Engineer: The target is a THAP-type domain-containing protein from Macrosiphum euphorbiae.
Target sequence: MPSNNCAVIGCDTKYTDKHIIRHRFPKDEETCGVWVQKSGNNNLLNKSPLQIFNYYIICEKHFDASCSTPGFKKLIRGSIPTLNLPGYSSGYSLAKKKKSN
Starting antibody Fv, numbered sequentially along each chain: VH: QVQLVQSGAEVKKPGSSVKVSCKASGGSISRHFTSWVRQAPGQGLEWMGGIIPKYDILNYAQKFQGRVTITADESTSTAYMELSSLRSEDTAVYYCARSPKLRYGRLFFDIWGQGTMVTVSS VL: DIQMTQSPSTLSASVGDRVTITCRASQSISNLLAWYQQKPGKAPKLLIYKASTLQSGVPSRFSGSGSGTEFTLTISSLQPDDFATYYCQQLGLVLLTFGGGTKVEIK

Predicted starting complex, target first:
Amino acid sequence: MPSNNCAVIGCDTKYTDKHIIRHRFPKDEETCGVWVQKSGNNNLLNKSPLQIFNYYIICEKHFDASCSTPGFKKLIRGSIPTLNLPGYSSGYSLAKKKKSN
Amino acid sequence: QVQLVQSGAEVKKPGSSVKVSCKASGGSISRHFTSWVRQAPGQGLEWMGGIIPKYDILNYAQKFQGRVTITADESTSTAYMELSSLRSEDTAVYYCARSPKLRYGRLFFDIWGQGTMVTVSS
Amino acid sequence: DIQMTQSPSTLSASVGDRVTITCRASQSISNLLAWYQQKPGKAPKLLIYKASTLQSGVPSRFSGSGSGTEFTLTISSLQPDDFATYYCQQLGLVLLTFGGGTKVEIK
């Protein structure tokens, strides 16, 4: 059974927070790896994508509102967490990516 | 077969900034964690921070937060590290190092650049 | 944060000796540890990752062991090419920490 506790380090969402949507990790190895990296949770580094899918979640407060499908509260395919994450991110600009393929 | 080729040695005055480049020849940096590690003369290795460009993953060591800026240009497969407000203790060899493609459990550095000597002196 | 402590800081040994270098973490890091070799004037070279997995092309005289807080790098029969400084590294998602290094001097 997946834990209702959020995998993001420093997040205090608990299973008793009944109104918070919880998302399972994707099974895809690369996308799962992105979620693992964003979570900052070193406990995930030795686990397979299937193990992580089965036992871990990231709660909705780590995803931009644009990641959710209207009416279903499901993530758009390929969504990654971007909000309230551990680590000291600079303002690495998406503008440095424009005009590249 | 991928090589990390760094820009040349620099001599800087205190209070200035330095920007070191790291080009991945024969490969891409887009899905790789590319890190900067420095080594002062006679001292050990010190991780400064790293980036995975495709996923906007950017982490800094707390010691350098506010002084270091790590960026990348995916079109040229080049990562950059800029260190500002230089002091004499920033004199070091600065390495870029790359992990395998992003997958769980792959934050070890299997490819290293040749290093860039940065000397800070008045 | 996790502190990595290497011992000894310097070690003198003869060709053919068994050499053991220790790395200790201030809290459990499971098997999330790598070992690097660095020769003077050169970049570090990866030897071992995930505590015990030998990197491709590394001679089999190198081995790693340990889990939790204590890890060892062993050179079963020291060769002249093994004169170098060895570093451990904690494998983390947010923070990566190197040990202080162990210099191996060949007599």

Analyst: All structures and changes in binding here are predictions, not measurements.

Engineer: The first trial changes VH Ile57 to Tyr and VL Ser30 to Ala. The isoleucine rests against target Gln37 and Lys38, and the serine hydrogen-bonds to target Asn46. Is this variant worth pursuing?

Analyst: Not for binding, which is predicted to stay about the same. Tyrosine keeps both contacts and hydrogen-bonds to Gln37, while alanine gives up the Asn46 bond. The effects may cancel, or both be small. The starting sequence remains the working design.

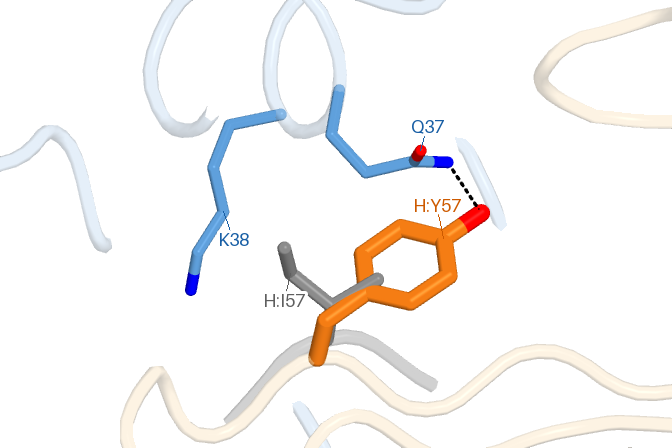
VH Ile57 to Tyr beside target Gln37 and Lys38, with the old side chain gray, the new one orange and target residues blue. Throughout, dashed lines are the polar contacts of just the one model drawn; the description keeps to bonds found in a majority of the models.

Engineer: Should I prioritize VH Leu102 to Val with VL Leu93 to Tyr? Leu102, in CDR-H3, lies against target Gly33 and Val34. Leu93, in CDR-L3, touches target Val36, Gln37, Gly40, Asn41 and Leu45, with backbone hydrogen bonds to Gln37 and Asn42.

Analyst: No, deprioritize it; predicted binding falls. The pose shifts, valine only grazes the target, and tyrosine contacts just Asn42. Either change could be responsible.

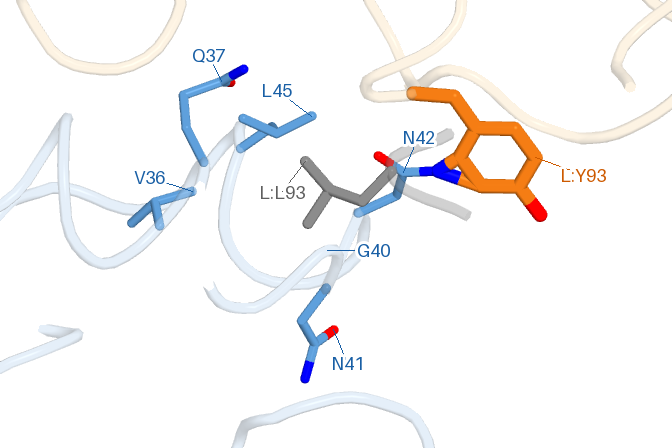
VL Leu93 to Tyr with target Val36, Gln37, Gly40, Asn41, Asn42 and Leu45.

Engineer: Give a verdict on VH Leu102 to Gly alone, removing the side chain over target Gly33 and Val34: tighter, looser or the same?

Analyst: About the same, as modelled. The binder shifts, and the glycine backbone hydrogen-bonds to target Gln37 while VL Leu93 loses its bond there. The leucine's packing appears dispensable in this design.

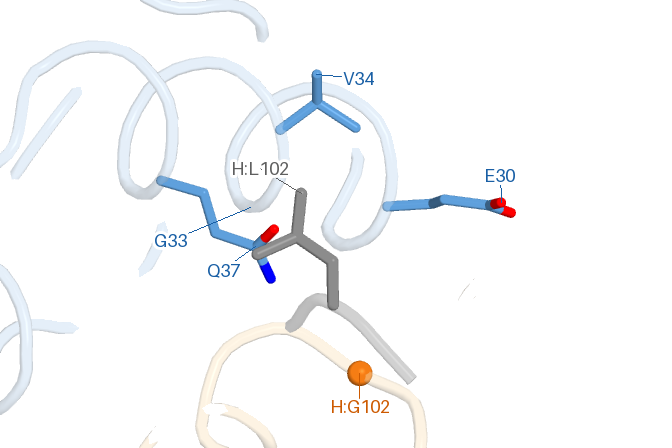
VH Leu102 to Gly with target Glu30, Gly33, Val34 and Gln37.

Engineer: Is VL Gly92 to Arg with VL Leu93 to Val worth pursuing? The glycine skims target Asn42 and Leu45, and the leucine spreads across target Val36 to Leu45.

Analyst: No, it is predicted to bind worse. Arginine hydrogen-bonds to target Asn43 and the Asn42 backbone, but valine touches only Asn42. The pose moves and VL Ser30 loses its Asn46 bond. The new bonds may not repay that rearrangement.

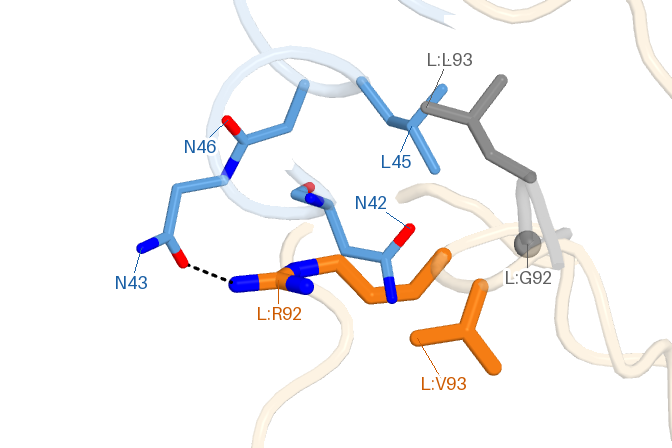
VL Leu93 to Val and Gly92 to Arg near target Asn42, Asn43, Leu45 and Asn46, with the old binder overlaid on the new pose.

Engineer: VH Arg31, in CDR-H1, forms a salt bridge with target Glu30. Should I prioritize Arg31 to Lys?

Analyst: No particular reason; computed binding hardly moves. Lysine keeps the positive charge and the bridge. The VL Ser30 bond to target Asn46 disappears without evident cost.

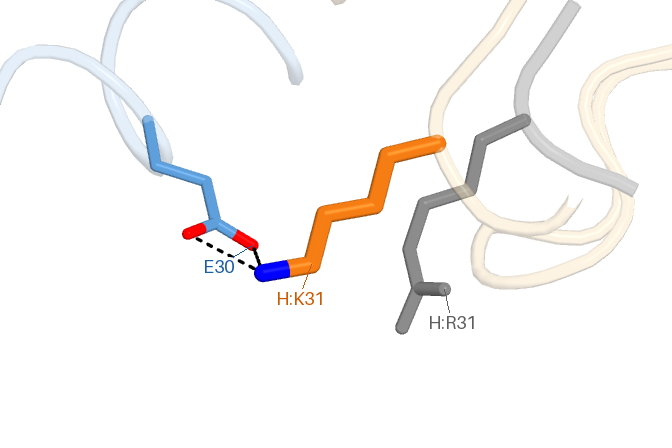
VH Arg31 to Lys beside target Glu30.

Engineer: What is the verdict on VH Asn59 to His? This CDR-H2 asparagine only brushes target Gln37, Gly87 and Tyr88.

Analyst: Much the same predicted binding. Histidine lies against Gly87 and hydrogen-bonds to its backbone, a gain perhaps offset by the water those polar groups must shed.

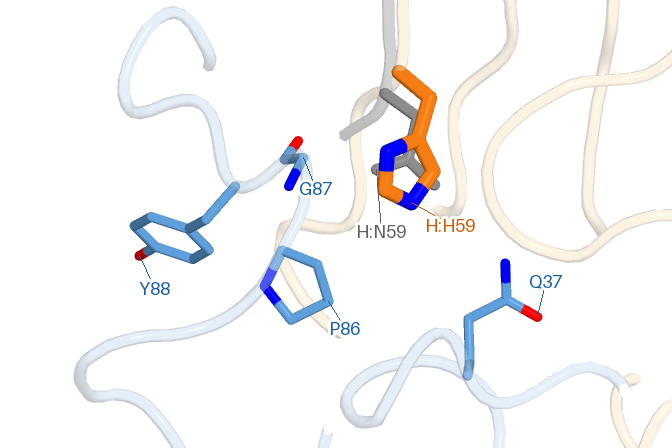
VH Asn59 to His with target Gln37, Pro86, Gly87 and Tyr88.

Engineer: Is VH Arg31 to Tyr with VH Ile51 to Gly worth pursuing? The arginine pairs with target Glu30, and the isoleucine leans on target Tyr92.

Analyst: Not for binding; the prediction is essentially unchanged. The new tyrosine finds no stable partner, and glycine scarcely reaches Tyr92, though VH Pro53 now meets it. Neither original contact seems essential.

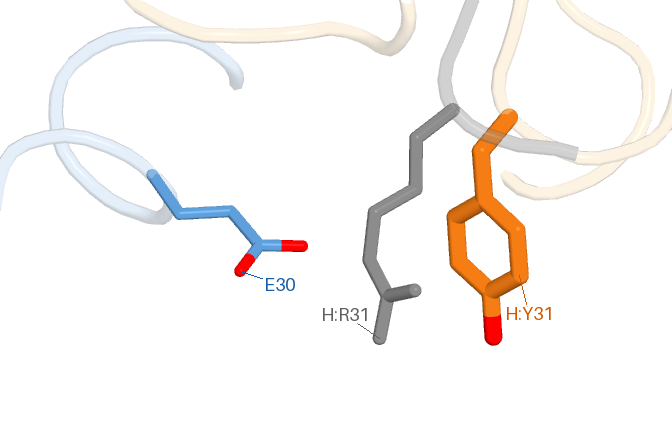
VH Arg31 to Tyr near target Glu30.

Engineer: Should I prioritize VH Ile57 to Leu with VL Asn31 to Gly? The isoleucine covers target Gln37 and Lys38, and the asparagine grazes target Asn46.

Analyst: No, expected binding falls. Leucine keeps Gln37 but loses Lys38, glycine makes no lasting contact, and VL Ser30 loses its Asn46 bond. Isoleucine and tyrosine both reach Lys38, so that contact may matter, but the glycine could also be the cause.

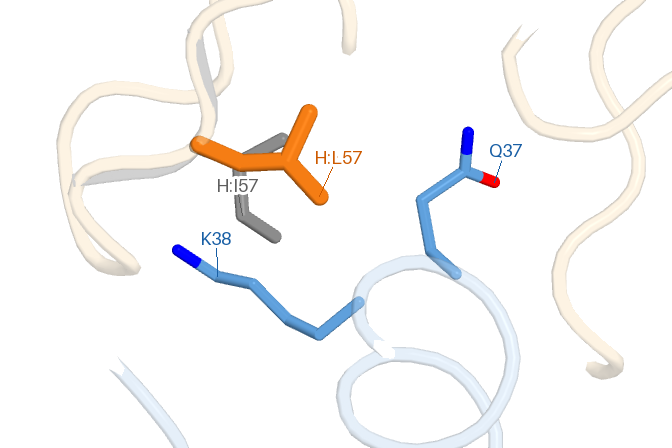
VH Ile57 to Leu near target Gln37 and Lys38, with the old binder overlaid on the new pose.

Engineer: VH Pro53 sits at the fringe of target Tyr92. Is Pro53 to Met tighter, looser or the same?

Analyst: About the same, by prediction. Methionine settles on nothing in the target, so its extra length probably goes unused.

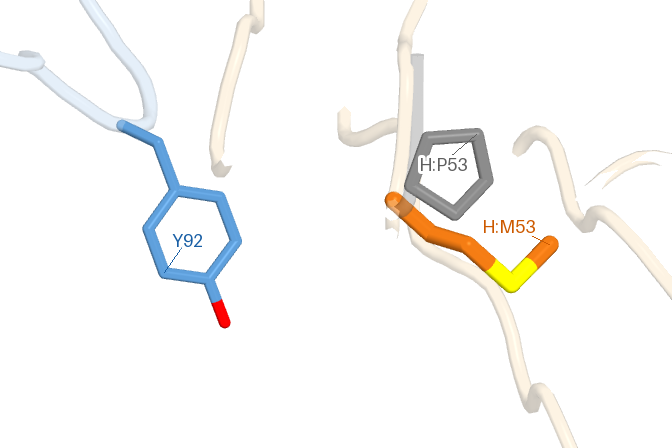
VH Pro53 to Met near target Tyr92.

Engineer: Is VH Tyr104 to Trp with VH Gly105 to Leu worth pursuing? The tyrosine lies along target Lys47 and Ser48, and the glycine just reaches target Leu45.

Analyst: Not for binding, which is modelled as roughly unchanged. Tryptophan moves to target Glu29 and Pro49, while leucine covers Gly33, Val36 and Leu45. The contacts don't explain why this added hydrophobic packing brings no gain.

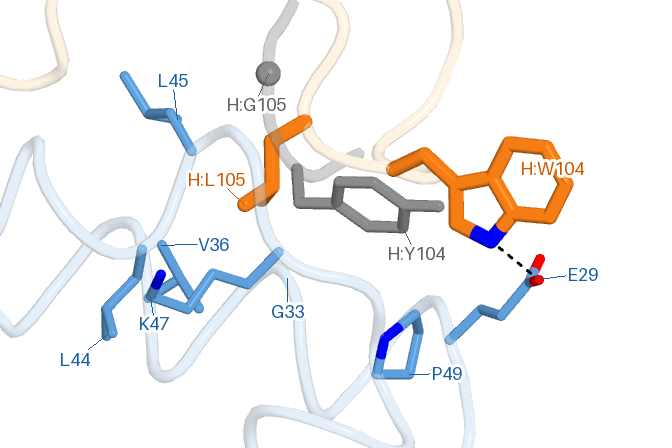
VH Tyr104 to Trp and Gly105 to Leu with target Glu29, Gly33, Val36, Leu45, Lys47 and Pro49.

Engineer: Should I prioritize VL Leu93 to Asn? The leucine has that broad footprint from target Val36 to Leu45, including two backbone hydrogen bonds.

Analyst: Yes, predicted binding rises, and this becomes the working design. Asparagine touches only target Asn42, but as the pose shifts, VH Ile57 gains target Val34, VH Leu102 gains Gln37, and VL Ser30 settles against Asn46. A small polar residue may suit Asn42 and let the other loops seat better. Shedding leucine's contacts is not enough to explain it, since the tyrosine and valine variants shed them too.

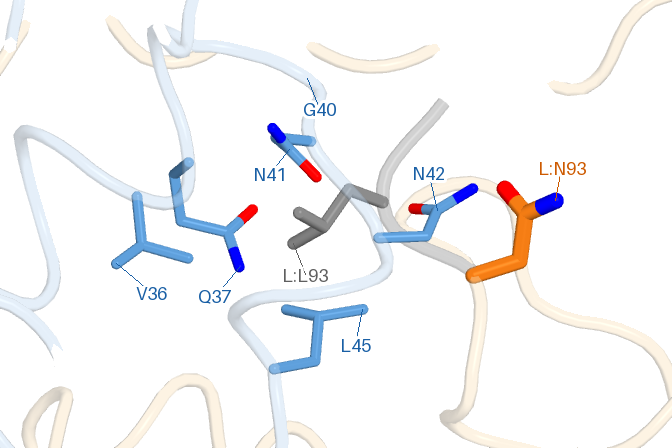
VL Leu93 to Asn with target Val36, Gln37, Gly40, Asn41, Asn42 and Leu45.

Engineer: Give a verdict on VH Arg103 to Ala with VH Tyr104 to Pro. The arginine forms a salt bridge with target Glu29, and the tyrosine lies over target Lys47, Ser48 and Pro49.

Analyst: Tighter, as computed, so both join the working design. In a shifted pose, proline nestles against target Gly33, Val36 and Ile52. Alanine touches Glu29, and VH Arg106 takes over the bridge. A compact, rigid ring plausibly suits this nonpolar helical patch, though the two changes can't be credited separately.

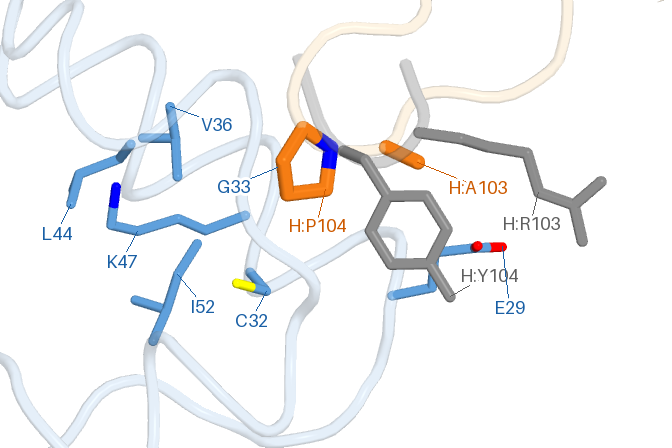
VH Tyr104 to Pro and Arg103 to Ala with target Glu29, Cys32, Gly33, Val36 and Ile52.

Engineer: Is VH Leu102 to Phe worth pursuing? The leucine sits against target Gly33 and Val34.

Analyst: No, it is predicted to bind far worse. Phenylalanine keeps those contacts and adds target Gln37, but the binder moves and VH Pro104 loses target Val36 and Ile52. The ring probably props the loop away from the helix, which would fit glycine being tolerated earlier.

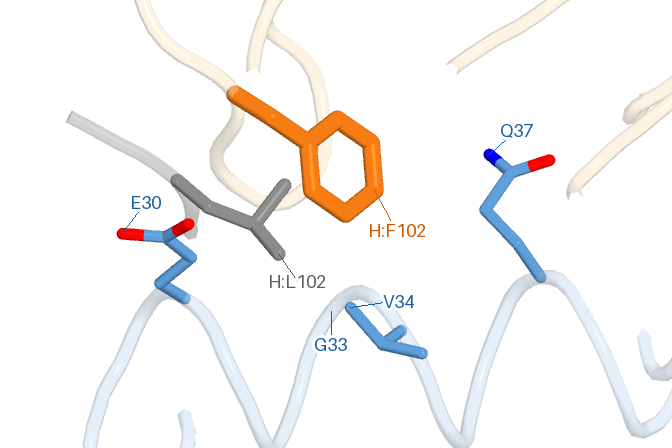
VH Leu102 to Phe with target Glu30, Gly33, Val34 and Gln37.

Engineer: VL Val94 now touches target Leu45 and makes a backbone hydrogen bond with target Asn42. Should I prioritize Val94 to Leu?

Analyst: No particular reason; expected binding is about level, so valine stays. Leucine keeps Leu45 and reaches Gln37, and VH Pro104 gains target Cys32 and Pro49. However, the backbone bond and VL Asn93's contact with Asn42 both go, which may cancel the gains.

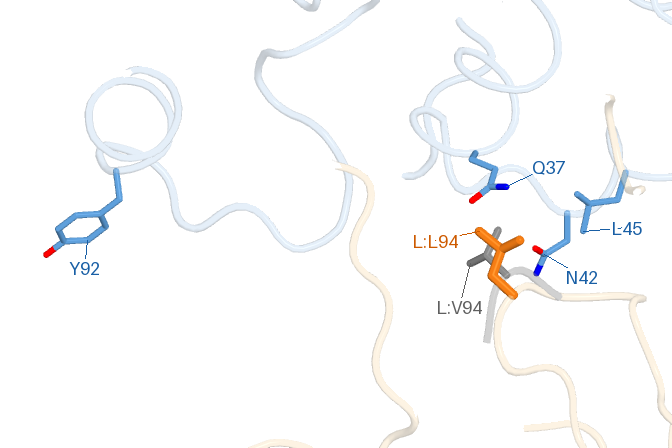
VL Val94 to Leu with target Gln37, Asn42, Leu45 and Tyr92.

Engineer: What is the verdict on VH Tyr55 to Arg with VL Ser30 to Asn? The tyrosine touches target Glu30, Val34 and Ile80, hydrogen-bonds to Glu30, and has a backbone bond with Lys38. The serine rests on target Asn46.

Analyst: Much looser, in the prediction. Arginine forms a salt bridge with Glu30 and keeps Val34, but loses Ile80 and Lys38. Hydrogen bonds from VH Asn59 to target Gln37 and from VL Val94 to Asn42 also vanish. The new asparagine still touches Asn46, so losing tyrosine's blend of packing and hydrogen bonding is the likelier cause.

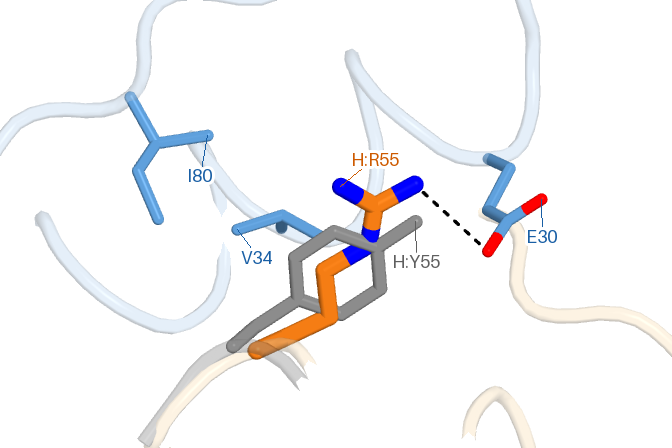
VH Tyr55 to Arg with target Glu30, Val34 and Ile80.

Engineer: Is VL Leu91 to Tyr with VL Val94 to Leu worth pursuing? Leu91 only skims target Leu45, while Val94 contacts it and bonds to Asn42 through the backbone.

Analyst: Yes, it is predicted to bind better, and both enter the working design. Leu94 now covers target Gly40 and Leu45 while keeping the Asn42 bond. The pose shifts, VH Leu102 gains target Glu30, and VH Pro104 gains Cys32 and Pro49. Leu94 alone made little difference, so Tyr91 seems necessary. It hardly reaches the target and may act by positioning the loops.

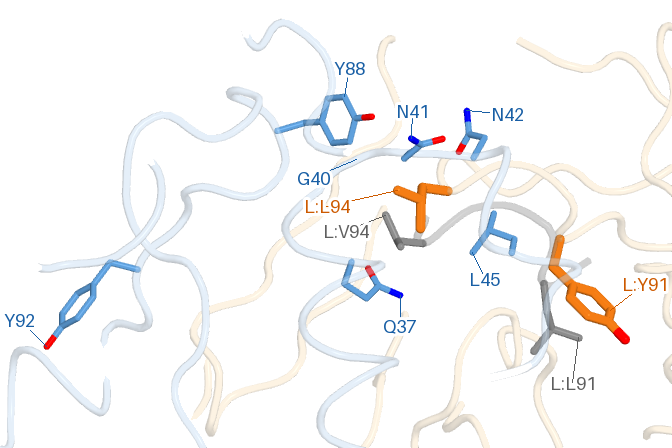
VL Val94 to Leu and Leu91 to Tyr with target Gln37, Gly40, Asn42, Leu45 and Tyr88.

Engineer: Should I prioritize VH Leu58 to Pro with VH Leu102 to Tyr? Leu58 brushes target Tyr92, and Leu102 lies on target Glu30, Gly33 and Val34.

Analyst: No, modelled binding falls steeply. Tyrosine hydrogen-bonds to target Gln37 and the Gly33 backbone, while proline holds no contact. The pose shifts, VH Tyr55 and Asp56 lose their backbone bonds with target Lys38, and VH Ile57 loses Gln37. The ring may crowd the helix as phenylalanine seems to, and proline may distort CDR-H2.

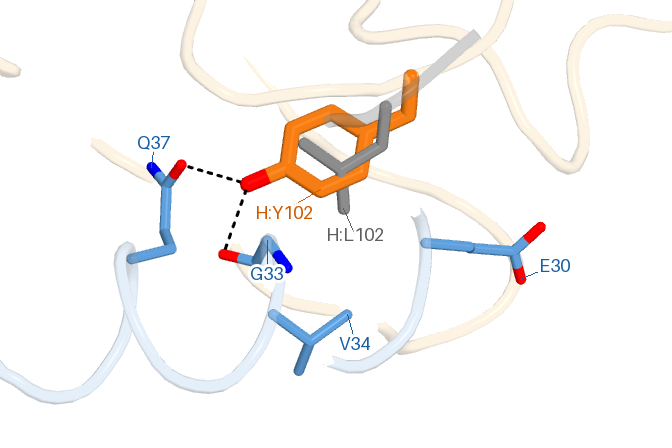
VH Leu102 to Tyr with target Glu30, Gly33, Val34 and Gln37.

Engineer: VL Asn93 rests against target Asn42. Is Asn93 to Ser tighter, looser or the same?

Analyst: About the same, as predicted, so asparagine stays. Serine hydrogen-bonds to Asn42, consistent with a small polar residue suiting this spot.

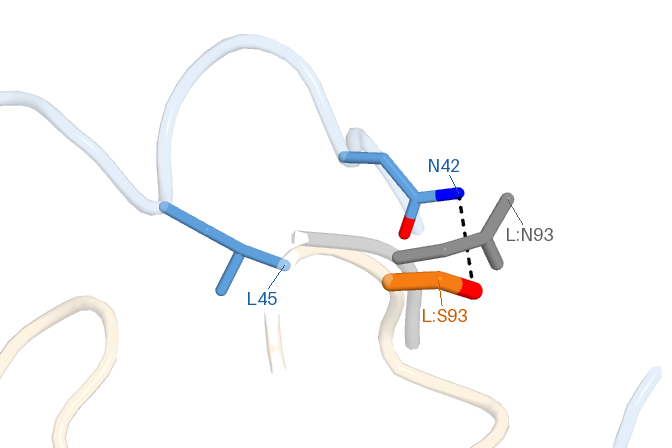
VL Asn93 to Ser with target Asn42 and Leu45.

Engineer: Which design comes out best, and what does this target want?

Analyst: The best carries VH Arg103 to Ala and Tyr104 to Pro, plus VL Leu91 to Tyr, Leu93 to Asn and Val94 to Leu. It is predicted to bind far better than the start, with a confidently modelled interface.
Final sequence: VH: QVQLVQSGAEVKKPGSSVKVSCKASGGSISRHFTSWVRQAPGQGLEWMGGIIPKYDILNYAQKFQGRVTITADESTSTAYMELSSLRSEDTAVYYCARSPKLAPGRLFFDIWGQGTMVTVSS VL: DIQMTQSPSTLSASVGDRVTITCRASQSISNLLAWYQQKPGKAPKLLIYKASTLQSGVPSRFSGSGSGTEFTLTISSLQPDDFATYYCQQYGNLLLTFGGGTKVEIK

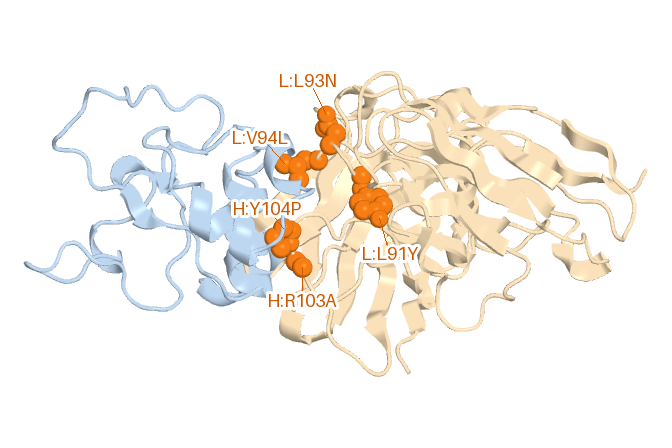
The whole final complex, with the target pale blue, the binder pale orange and side chains that differ from the start as orange spheres.

Analyst: The predictions favor a close fit along the target's helical surface from Glu29 to Lys38. In CDR-H2, that means tyrosine at VH 55 spanning target Glu30, Val34 and Ile80, a side chain at VH 57 covering Gln37 and Lys38, and intact backbone bonds with Lys38. In CDR-H3, they favor leucine at VH 102 and the compact Ala103 and Pro104 pair, with the proline against target Gly33, Val36 and Ile52 and VH Arg106 pairing with Glu29.

Around target Asn42 and Leu45, they favor asparagine or serine at VL 93, and leucine at VL 94 together with tyrosine at VL 91. They argue against aromatic rings at VH 102 and, less certainly, arginine at VH 55 or proline at VH 58. An extra hydrogen bond or salt bridge seems a poor trade when it unseats the neighboring loops.